Substitutions in a minibinder against a FIVAR domain-containing protein

A loop phenylalanine stands out at this binding site on the FIVAR domain-containing protein of Thomasclavelia cocleata, amid valines, methionines and several glutamates. The binder is a helical design of 63 residues. All structures and binding outcomes described here are computed predictions, with no experimental measurement behind them.

Target sequence: MNELILECEKLNQNDYTEESWNQFSEILTLAVGVQVNPEASQEEIDNAVKNLKEAYSNLVSVTVVSKTALQIAVEMAGNVTEEQLDKVVPAVVTEFNAALEEARTILANDNATQEEVDASFARLSVAMHMLEFLKGDKAELQDLVDSTADLVEGNYTEESWSALQEALTNANTVLNNENAMQEEVDGAYDNLQAAINGLEEVEVVDKSLLEAMVNKVLGLEEDKYIPSTWQAMLPELEAAQEVLGNEKATQAEVDEACDALTRAYLNLRLKPNKDLLQSLINKANGLNSASYTAKTWAVVENEVIKAQAVLEDPEASEAEVKAAHAALTKALEGLEPVKPGDTTTSIKTGDTTNMIGALGLLASLTAIACLKKKKYN

Starting binder sequence: MKEKLKELLKEYKEKYPDSDIPAGAFPIVYEFMEENPEYSKYEILRVFLDLLEEIEKEEKEKQ

A model of the two together, with the target as the first chain:
């Protein structure tokens, strides 16, 4: 008991709350009273020790509120310049200013608790550490967005244009975000650049030459051309018209159709003029076979048959018509009239195939040769 | 990460219902940065600022 009382008497009242100290000092006084009482029982001594130990353990310390750390933080925060803050993400600046004002209020409040001081210090300390978070520089992103203003939607595929619009929406969102950091600005820039690089131009198919060729062929008159060459052209014309009407036709398909139709057009052949051949056949058919030797007449008859076949052949070429005309002309020039008294093979009733008739044929053949020469000159 | 930060902000608001979310939220985010060094500090801040904007928008719609 004496040692416990000596320890308790060393305590300073100012180190403890008024309530806990008043309770303790009352019990201490009672314990001292028991200590000096020579008639105190062992039970009274034991109870006094127990009560004093309990009162000692129930003392509540008064701690002086320390503001030293917060004072230092406020001093350091006050050294942060407006120039430094202008570079920082605005949301962080707002928090920094709020934390600093709170700290100054706490410092001025003589009734602030240690808990309030410590909380303010923690808040301001975090705000000061977060001043490293700087705003992103938007100049290059803005320039890239501005560079797209001259792009025309119709020049690009729907898919690539849509991708560009999405990237532009993202870029403008970042540009309007006052709290954007450099990583976000750079990401928007790269995203927009990739979309610009991904633009795909639409291919314009030129059908003008094919259309001109189709129109040229459609203007032709079928009956002027050798039928086989006309029939060979028709599939190419039909194919060309199909390609003209095909909105999905490629330039290669248009060019191929144009080439094929052009070749077919260049292969067309005009029907030859058969008027002279017809006239020569008519002249030969007007002759009297009885007026000529059988041998020379047979040559004419053979060449008339051949000439008639050429006349009737819708596929006859100009060269074939000319050859038939020349062969019949030669056959007619080779006719020999029958002589008086040499009538065993050719005399018919009513014929004019005497010597005068033979001379008439020779004159007629000369006239045909002259007429042919005149017409062809 | 977004869900975890949102949960932390929700827990803060439930604990201090009269507090302005931005005022108490910055120390929470900074502690999250320290505890999760595998994430970029800048990514964490970006997600946090986006969450604050969402919360402010939701609170305005309730008024």
């Amino acid at each position: 008991m004496n040692e416990l009382i000596l320890e308790c008497e060393k305590l300073n009242q100012n180190d403890y709350t008024e309530e806990s100290w008043n309770q303790f000092s009352e019990i201490l006084t009672l314990a001292v009273g028991v200590q000096v009482n020579p008639e105190a029982s062992q039970e009274e001594i034991d109870n006094a020790v127990k009560n004093l130990k309990e009162a000692y353990s129930n003392l509540v310390s008064v701690t002086v509120v320390s503001k030293t750390a917060l004072q230092i933080a406020v001093e350091m925060a006050g050294n942060v310049t407006e120039e430094q803050l202008d570079k920082v993400v605005p949301a962080v600046v707002t928090e920094f200013n709020a934390a600093l004002e709170e700290a100054r209020t706490i410092l001025a409040n003589d009734n602030a608790t240690q808990e309030e001081v410590d909380a303010s210090f923690a808040r301001l300390s975090v705000a000061m550490h977060m001043l490293e978070f700087l705003k992103g520089d938007k100049a290059e992103l803005q320039d890239l967005v501005d560079s797209t203003a001259d792009l025309v939607e119709g020049n690009y595929t729907e898919e690539s244009w849509s991708a560009l619009q999405e990237a532009l929406t993202n870029a403008n969102t970042v540009l309007n975000n006052e709290n954007a950091m450099q990583e976000e600005v750079d990401g928007a820039y790269d995203n927009l650049q990739a979309a610009i690089n991904g633009l795909e131009e639409v291919e314009v198919v030129d059908k003008s030459l094919l259309e001109a060729m189709v129109n040229k062929v459609l203007g032709l008159e079928e009956d002027k051309y050798i039928p086989s060459t006309w029939q060979a052209m028709l599939p190419e014309l039909e194919a060309a018209q199909e390609v003209l009407g095909n909105e999905k036709a490629t330039q290669a398909e248009v060019d191929e159709a144009c080439d094929a139709l052009t070749r077919a057009y260049l292969n067309l052949r005009l029907k030859p003029n058969k008027d002279l051949l017809q006239s020569l056949i008519n002249k030969a058919n007007g002759l009297n076979s009885a007026s000529y030797t059988a041998k020379t007449w047979a040559v004419v008859e053979n060449e008339v048959i051949k000439a008639q076949a050429v006349l009737e052949d819708p596929e006859a070429s100009e060269a074939e018509v000319k050859a038939a005309h020349a062969a019949l002309t030669k056959a007619l020039e080779g006719l020999e009239p029958v002589k008086p008294g040499d009538t065993t093979t050719s005399i018919k009733t009513g014929d004019t195939t005497n010597m005068i008739g033979a001379l008439g044929l020779l004159a007629s053949l000369t006239a045909i040769a002259c007429l042919k020469k005149k017409k062809y000159n | 990460m977004k869900e975890k930060l949102k949960e932390l902000l929700k827990e803060y608001k439930e604990k201090y219902p009269d507090s302005d979310i931005p005022a108490g939220a910055f120390p929470i985010v900074y502690e999250f940065m320290e505890e999760n060094p595998e994430y970029s500090k800048y990514e964490i801040l970006r997600v946090f600022l986006d969450l604050l904007e969402e919360i402010e928008k939701e609170e305005k719609e309730k008024q």

On binder helix 2, Phe26 lies against target Val92, Glu95 and Met130, and Tyr30 against target Val126, His129 and Met130. The loop phenylalanine, target Phe133, is surrounded by binder Met33 and by Lys41, Tyr42 and Leu45 of helix 3. Binder Lys41 and Arg46 form salt bridges with target Glu132 and Glu184, respectively. Each mutant is made from and compared with the reference, the best design so far, which is initially the starting sequence.

Following substitution of Lys41 to Arg, the binder is predicted to bind about as tightly as the reference. Arginine keeps the contact with target Phe133 but loses the salt bridge to Glu132, which suggests that the bridge is dispensable while a long, positive side chain remains. Lys41 is retained.

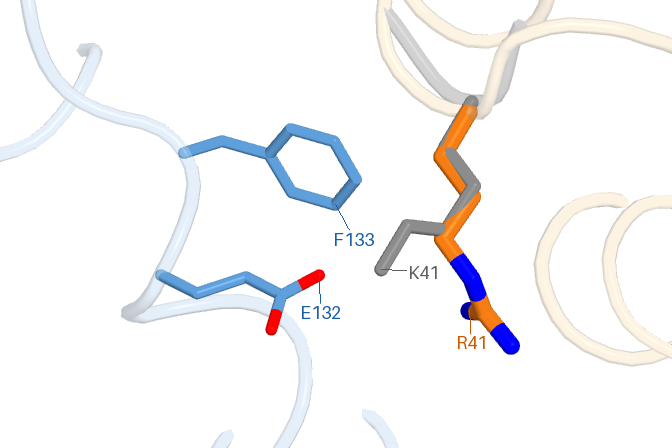
Binder Lys41 to Arg beside target Glu132 and Phe133, with the old side chain in gray, the new one in orange and target residues in blue. Each close-up shows one of several predicted models, with close polar atoms joined by dashes; the text counts only contacts that most of the models share.

Glu31 to Lys, on helix 2, leaves the binder with tighter predicted binding. Neither side chain makes a steady contact with the target, so direct contacts do not explain the gain. One possibility is that replacing a negative charge with a positive one suits this acidic target at a distance. This mutant becomes the reference.

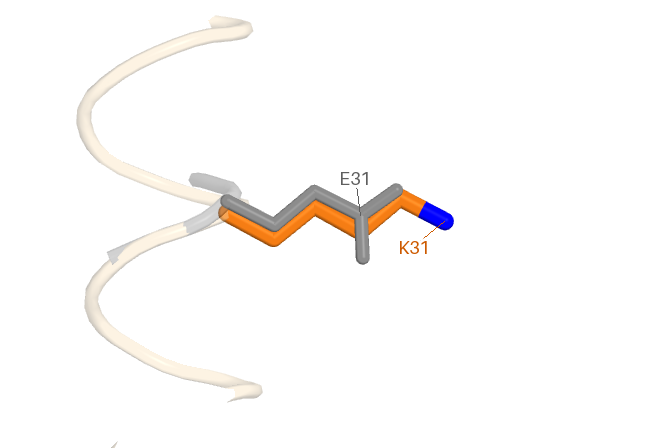
Binder Glu31 to Lys, with no target residue near enough to be drawn.

Pro27 to Gln, also on helix 2, seems not to matter for predicted binding. Proline only grazes target Arg123 and Val126, whereas the longer glutamine rests against both. The added contact brings no evident benefit, and Pro27 stays.

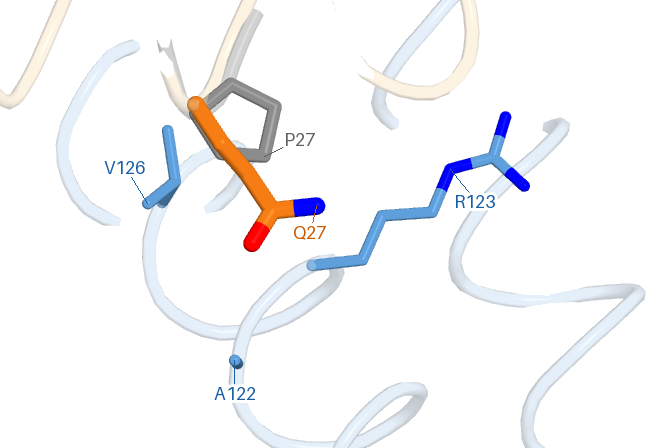
Binder Pro27 to Gln with target Ala122, Arg123 and Val126.

Combining Pro27 to Gln, Lys41 to Arg and Tyr42 to Gly yields a binder expected to grip the target less firmly than the reference. Gln27 again meets target Arg123 and Val126, and Arg41 keeps both of the lysine's contacts. Glycine gives up most of the tyrosine's packing against target Phe133, Met181 and Glu183. Binder Leu49 gains contact with target Ala91 and Asn179, while binder Arg46 loses the hydrogen bond it makes to the Asn179 backbone in the reference. The missing ring is a plausible cause in this setting, since the other substitutions are each neutral alone, but it is not tested separately. The reference is unchanged.

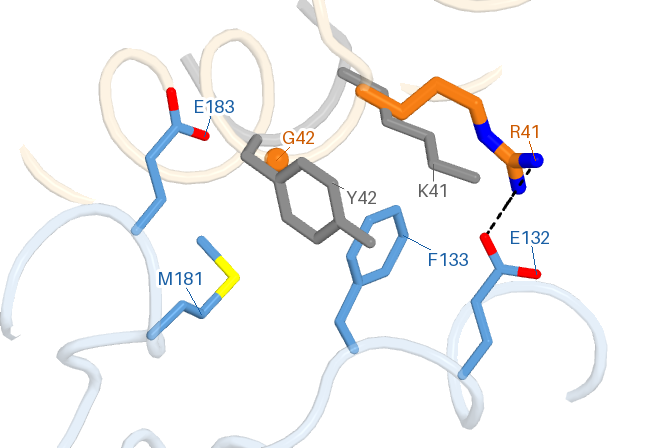
Binder Lys41 to Arg and Tyr42 to Gly with target Glu132, Phe133, Met181 and Glu183.

The next mutant carries Pro27 to Gln, Leu45 to Phe and Arg46 to Gln, and is modelled as about as tight a binder as the reference. The larger Phe45 keeps the leucine's contacts with target Phe133 and Met181 and also reaches Val92 and Met130. Gln46 exchanges the salt bridge to target Glu184 for a hydrogen bond and loses the bond to Asn179, while Gln27 makes little contact. Binder Ala23 and Met33 gain packing, but binder Asp50 comes near the like charge of target Glu184. Gains and losses may cancel, and the mutant is not kept.

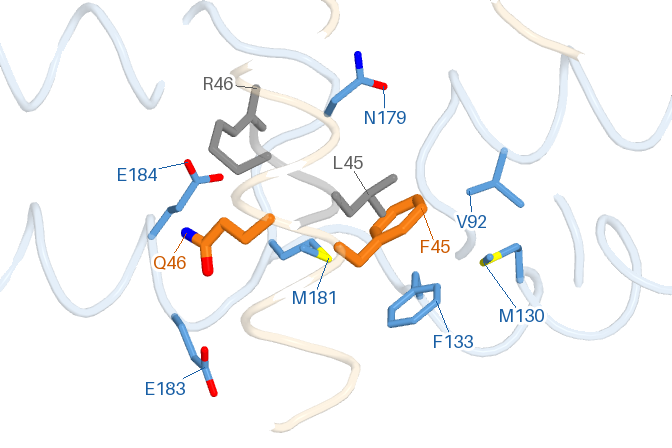
Binder Leu45 to Phe and Arg46 to Gln with target residues including Val92, Met130, Phe133 and Glu184.

Following substitution of Val29 to Glu on helix 2, the binder is predicted to bind far less tightly. Valine only brushes target Met130, and glutamate presses against it. The likely cost is placing a charged group, which prefers water, beside a nonpolar side chain. Val29 is retained.

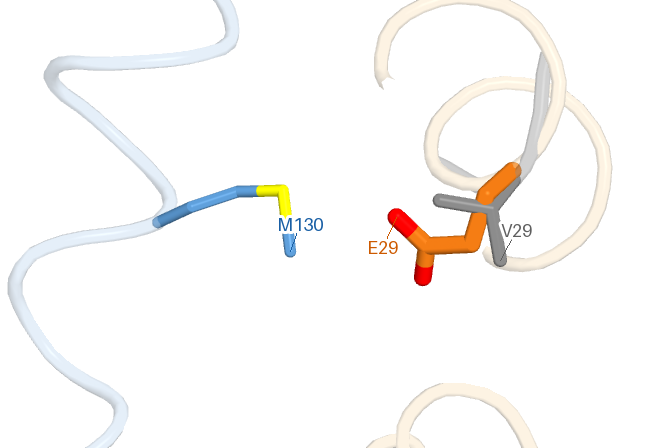
Binder Val29 to Glu with target Met130.

Arg46 to Leu leaves the binder with much weaker computed binding. Leucine can supply neither the arginine's salt bridge to target Glu184 nor its hydrogen bond to the Asn179 backbone, and the mutant cannot be placed reliably on the target. This particular reference may depend on a polar link from position 46, and it keeps its arginine.

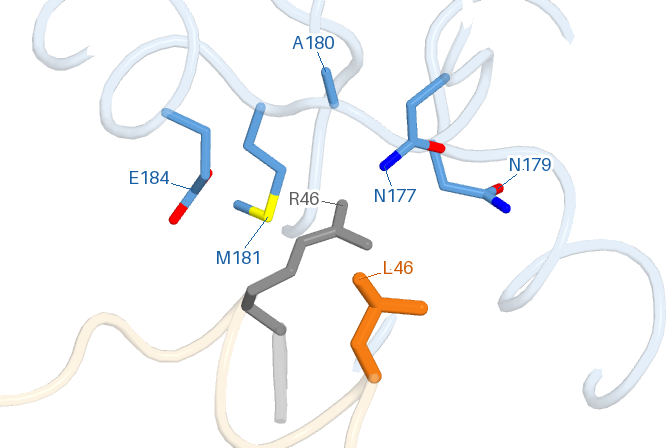
Binder Arg46 to Leu with target Asn177, Asn179, Ala180, Met181 and Glu184.

Together, Tyr30 to His, Tyr42 to Arg and Arg46 to Asn seem to hurt predicted binding severely. No dependable bound arrangement emerges, so the new contacts are unknown. The mutant replaces the rings covering target Val126, His129, Met130, Phe133 and Met181 with more polar groups and removes the salt bridge to Glu184. Any of these changes could contribute, and none is carried forward.

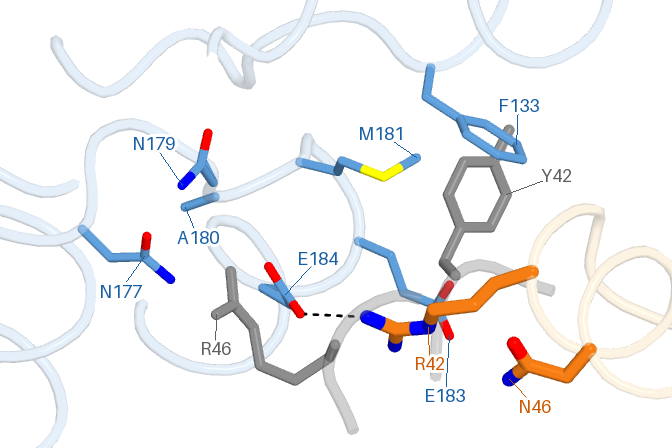
Binder Tyr42 to Arg and Arg46 to Asn with target residues including Phe133, Asn179, Met181 and Glu184.

Combining Tyr42 to Gly, Leu45 to Phe and Arg46 to Gln yields a binder expected to grip the target more firmly. Gly42 makes only glancing contact, but Phe45 spreads across target Val89, Val92, Met130 and Phe133, a nonpolar surface suited to an aromatic ring. Gln46 lacks the salt bridge, yet lies against target Glu184 and hydrogen-bonds to Asn177 and the Asn179 backbone. Binder Ser40 gains a hydrogen bond to target Glu183, and binder Pro27 and Leu49 settle against target Val126 and Ala91, respectively. All three substitutions appear in earlier mutants that bring no gain, so they may cooperate, perhaps because removing the tyrosine lets helix 3 seat the new ring differently. This mutant becomes the reference.

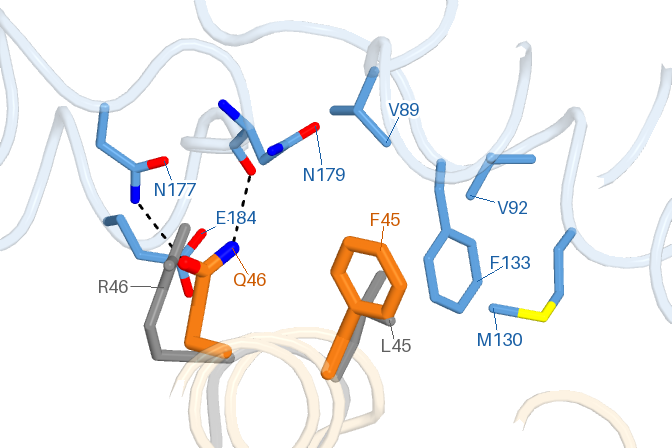
Binder Leu45 to Phe and Arg46 to Gln with target Val89, Val92, Met130, Phe133, Asn177, Asn179 and Glu184.

Gln46 to Leu is evaluated next, and the mutant is predicted to be about as tight a binder as the reference. Leucine forfeits both hydrogen bonds and instead rests on target Asn179, Ala180 and Glu184. Binder Glu43 gains a backbone hydrogen bond with target Glu184, and binder Phe45 reaches target Ala91. The contrast with Arg46 to Leu suggests that an interface with Gly42 and Phe45 relies less on polar bonds from position 46. Gln46 stays.

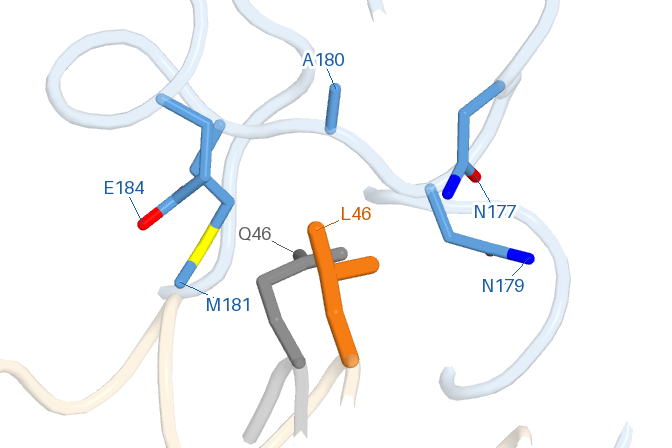
Binder Gln46 to Leu with target Asn177, Asn179, Ala180, Met181 and Glu184.

Following substitution of Glu43 to Asp on helix 3, the binder is expected to bind about as tightly as before. Glutamate scarcely meets target Glu183 and Glu184, while aspartate puts its negative charge close to both. Any repulsion appears to cost little, and Glu43 is retained.

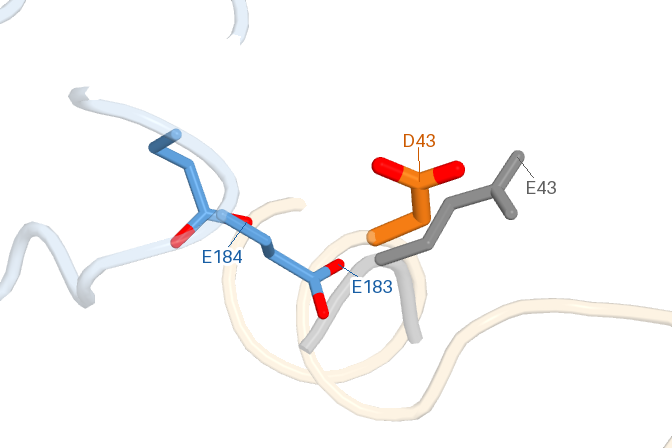
Binder Glu43 to Asp with target Glu183 and Glu184.

Phe26 to Ser leaves the binder with far weaker predicted binding. The small, polar serine presumably cannot fill the ring's place against target Val92, Glu95 and Met130, and the binder has no well-defined position on the target. Phe26 is kept.

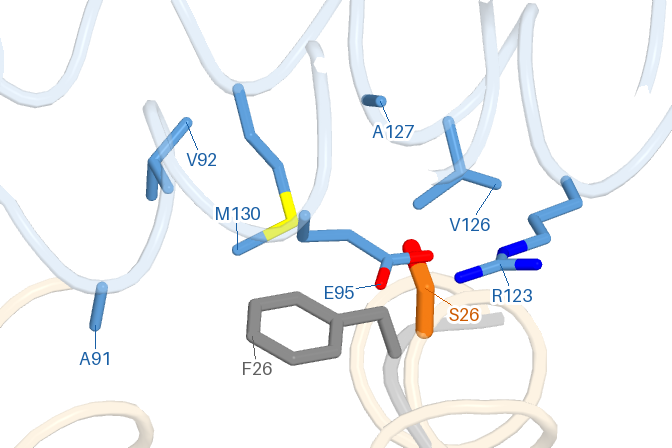
Binder Phe26 to Ser, overlaid on the reference pose, with target residues including Val92, Glu95 and Met130.

Together, Ala23 to Asp, Ser40 to Ala and Lys41 to Ala seem to hurt computed binding greatly. The modelled complex is too uncertain to show new contacts. The alanines remove the loop serine's hydrogen bond to target Glu183 and the lysine's contacts with target Glu132 and Phe133. Aspartate adds a charge on helix 2 where alanine lightly meets target Glu95 and Arg123. These effects cannot be separated, and the reference stands.

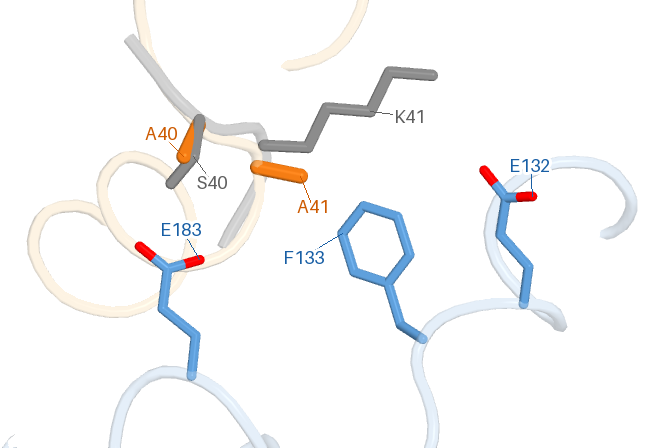
Binder Lys41 to Ala and Ser40 to Ala, overlaid on the reference pose, with target Glu132, Phe133 and Glu183.

Phe26 to Leu yields a binder predicted to grip the target much less firmly. Leucine still meets target Glu95 and Met130 but no longer Val92, and binder Leu49 loses its contact with target Ala91. Taken with the serine mutant, this suggests that the position needs the ring's size and shape as well as its nonpolar character. The substitution is not kept.

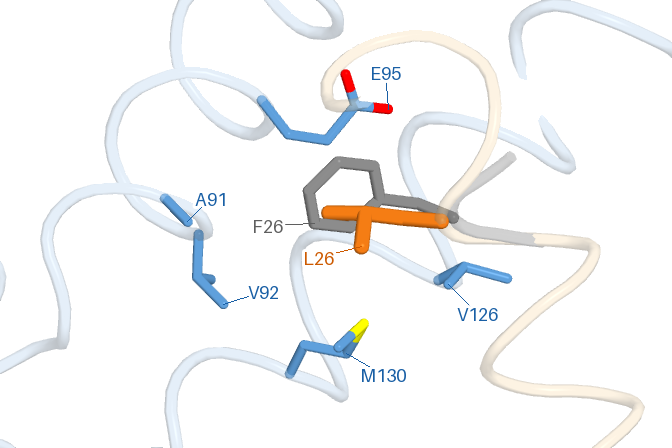
Binder Phe26 to Leu with target Ala91, Val92, Glu95, Val126 and Met130.

The best design overall carries Glu31 to Lys, Tyr42 to Gly, Leu45 to Phe and Arg46 to Gln. Its interface is modelled with confidence, and its predicted binding is far better than that of the starting design.

Final binder sequence: MKEKLKELLKEYKEKYPDSDIPAGAFPIVYKFMEENPEYSKGEIFQVFLDLLEEIEKEEKEKQ

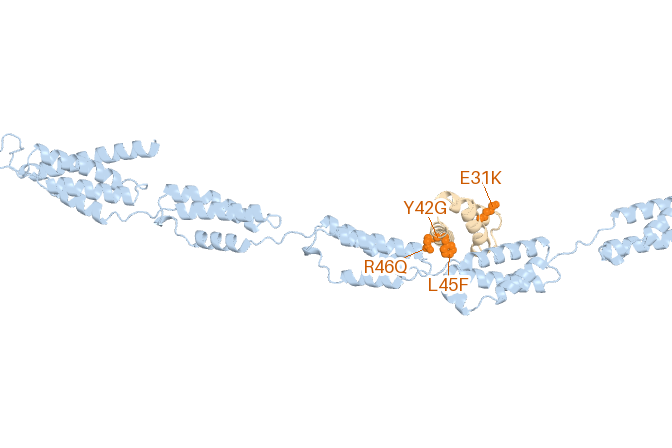
The final complex, with the target in pale blue, the binder in pale orange and side chains that differ from the start as orange spheres.

The predictions favor an aromatic core of binder Phe26, Tyr30 and Phe45 over the target's valines, Met130 and Phe133, flanked by binder Pro27, Met33 and Leu49. The evidence is most direct for Phe26, while Phe45 is favored as part of a set with Gly42 and Gln46. At the polar edge, they favor a long, positive side chain at binder position 41 near target Glu132, and hydrogen bonds from binder Ser40 and Gln46, although leucine serves at 46 once Gly42 and Phe45 are present. Lysine is preferred to glutamate at 31 despite having no steady contact. The predictions argue against shrinking Phe26, placing an acid at 29, using leucine at 46 alongside Tyr42 and Leu45, and removing several established contacts without supplying new ones.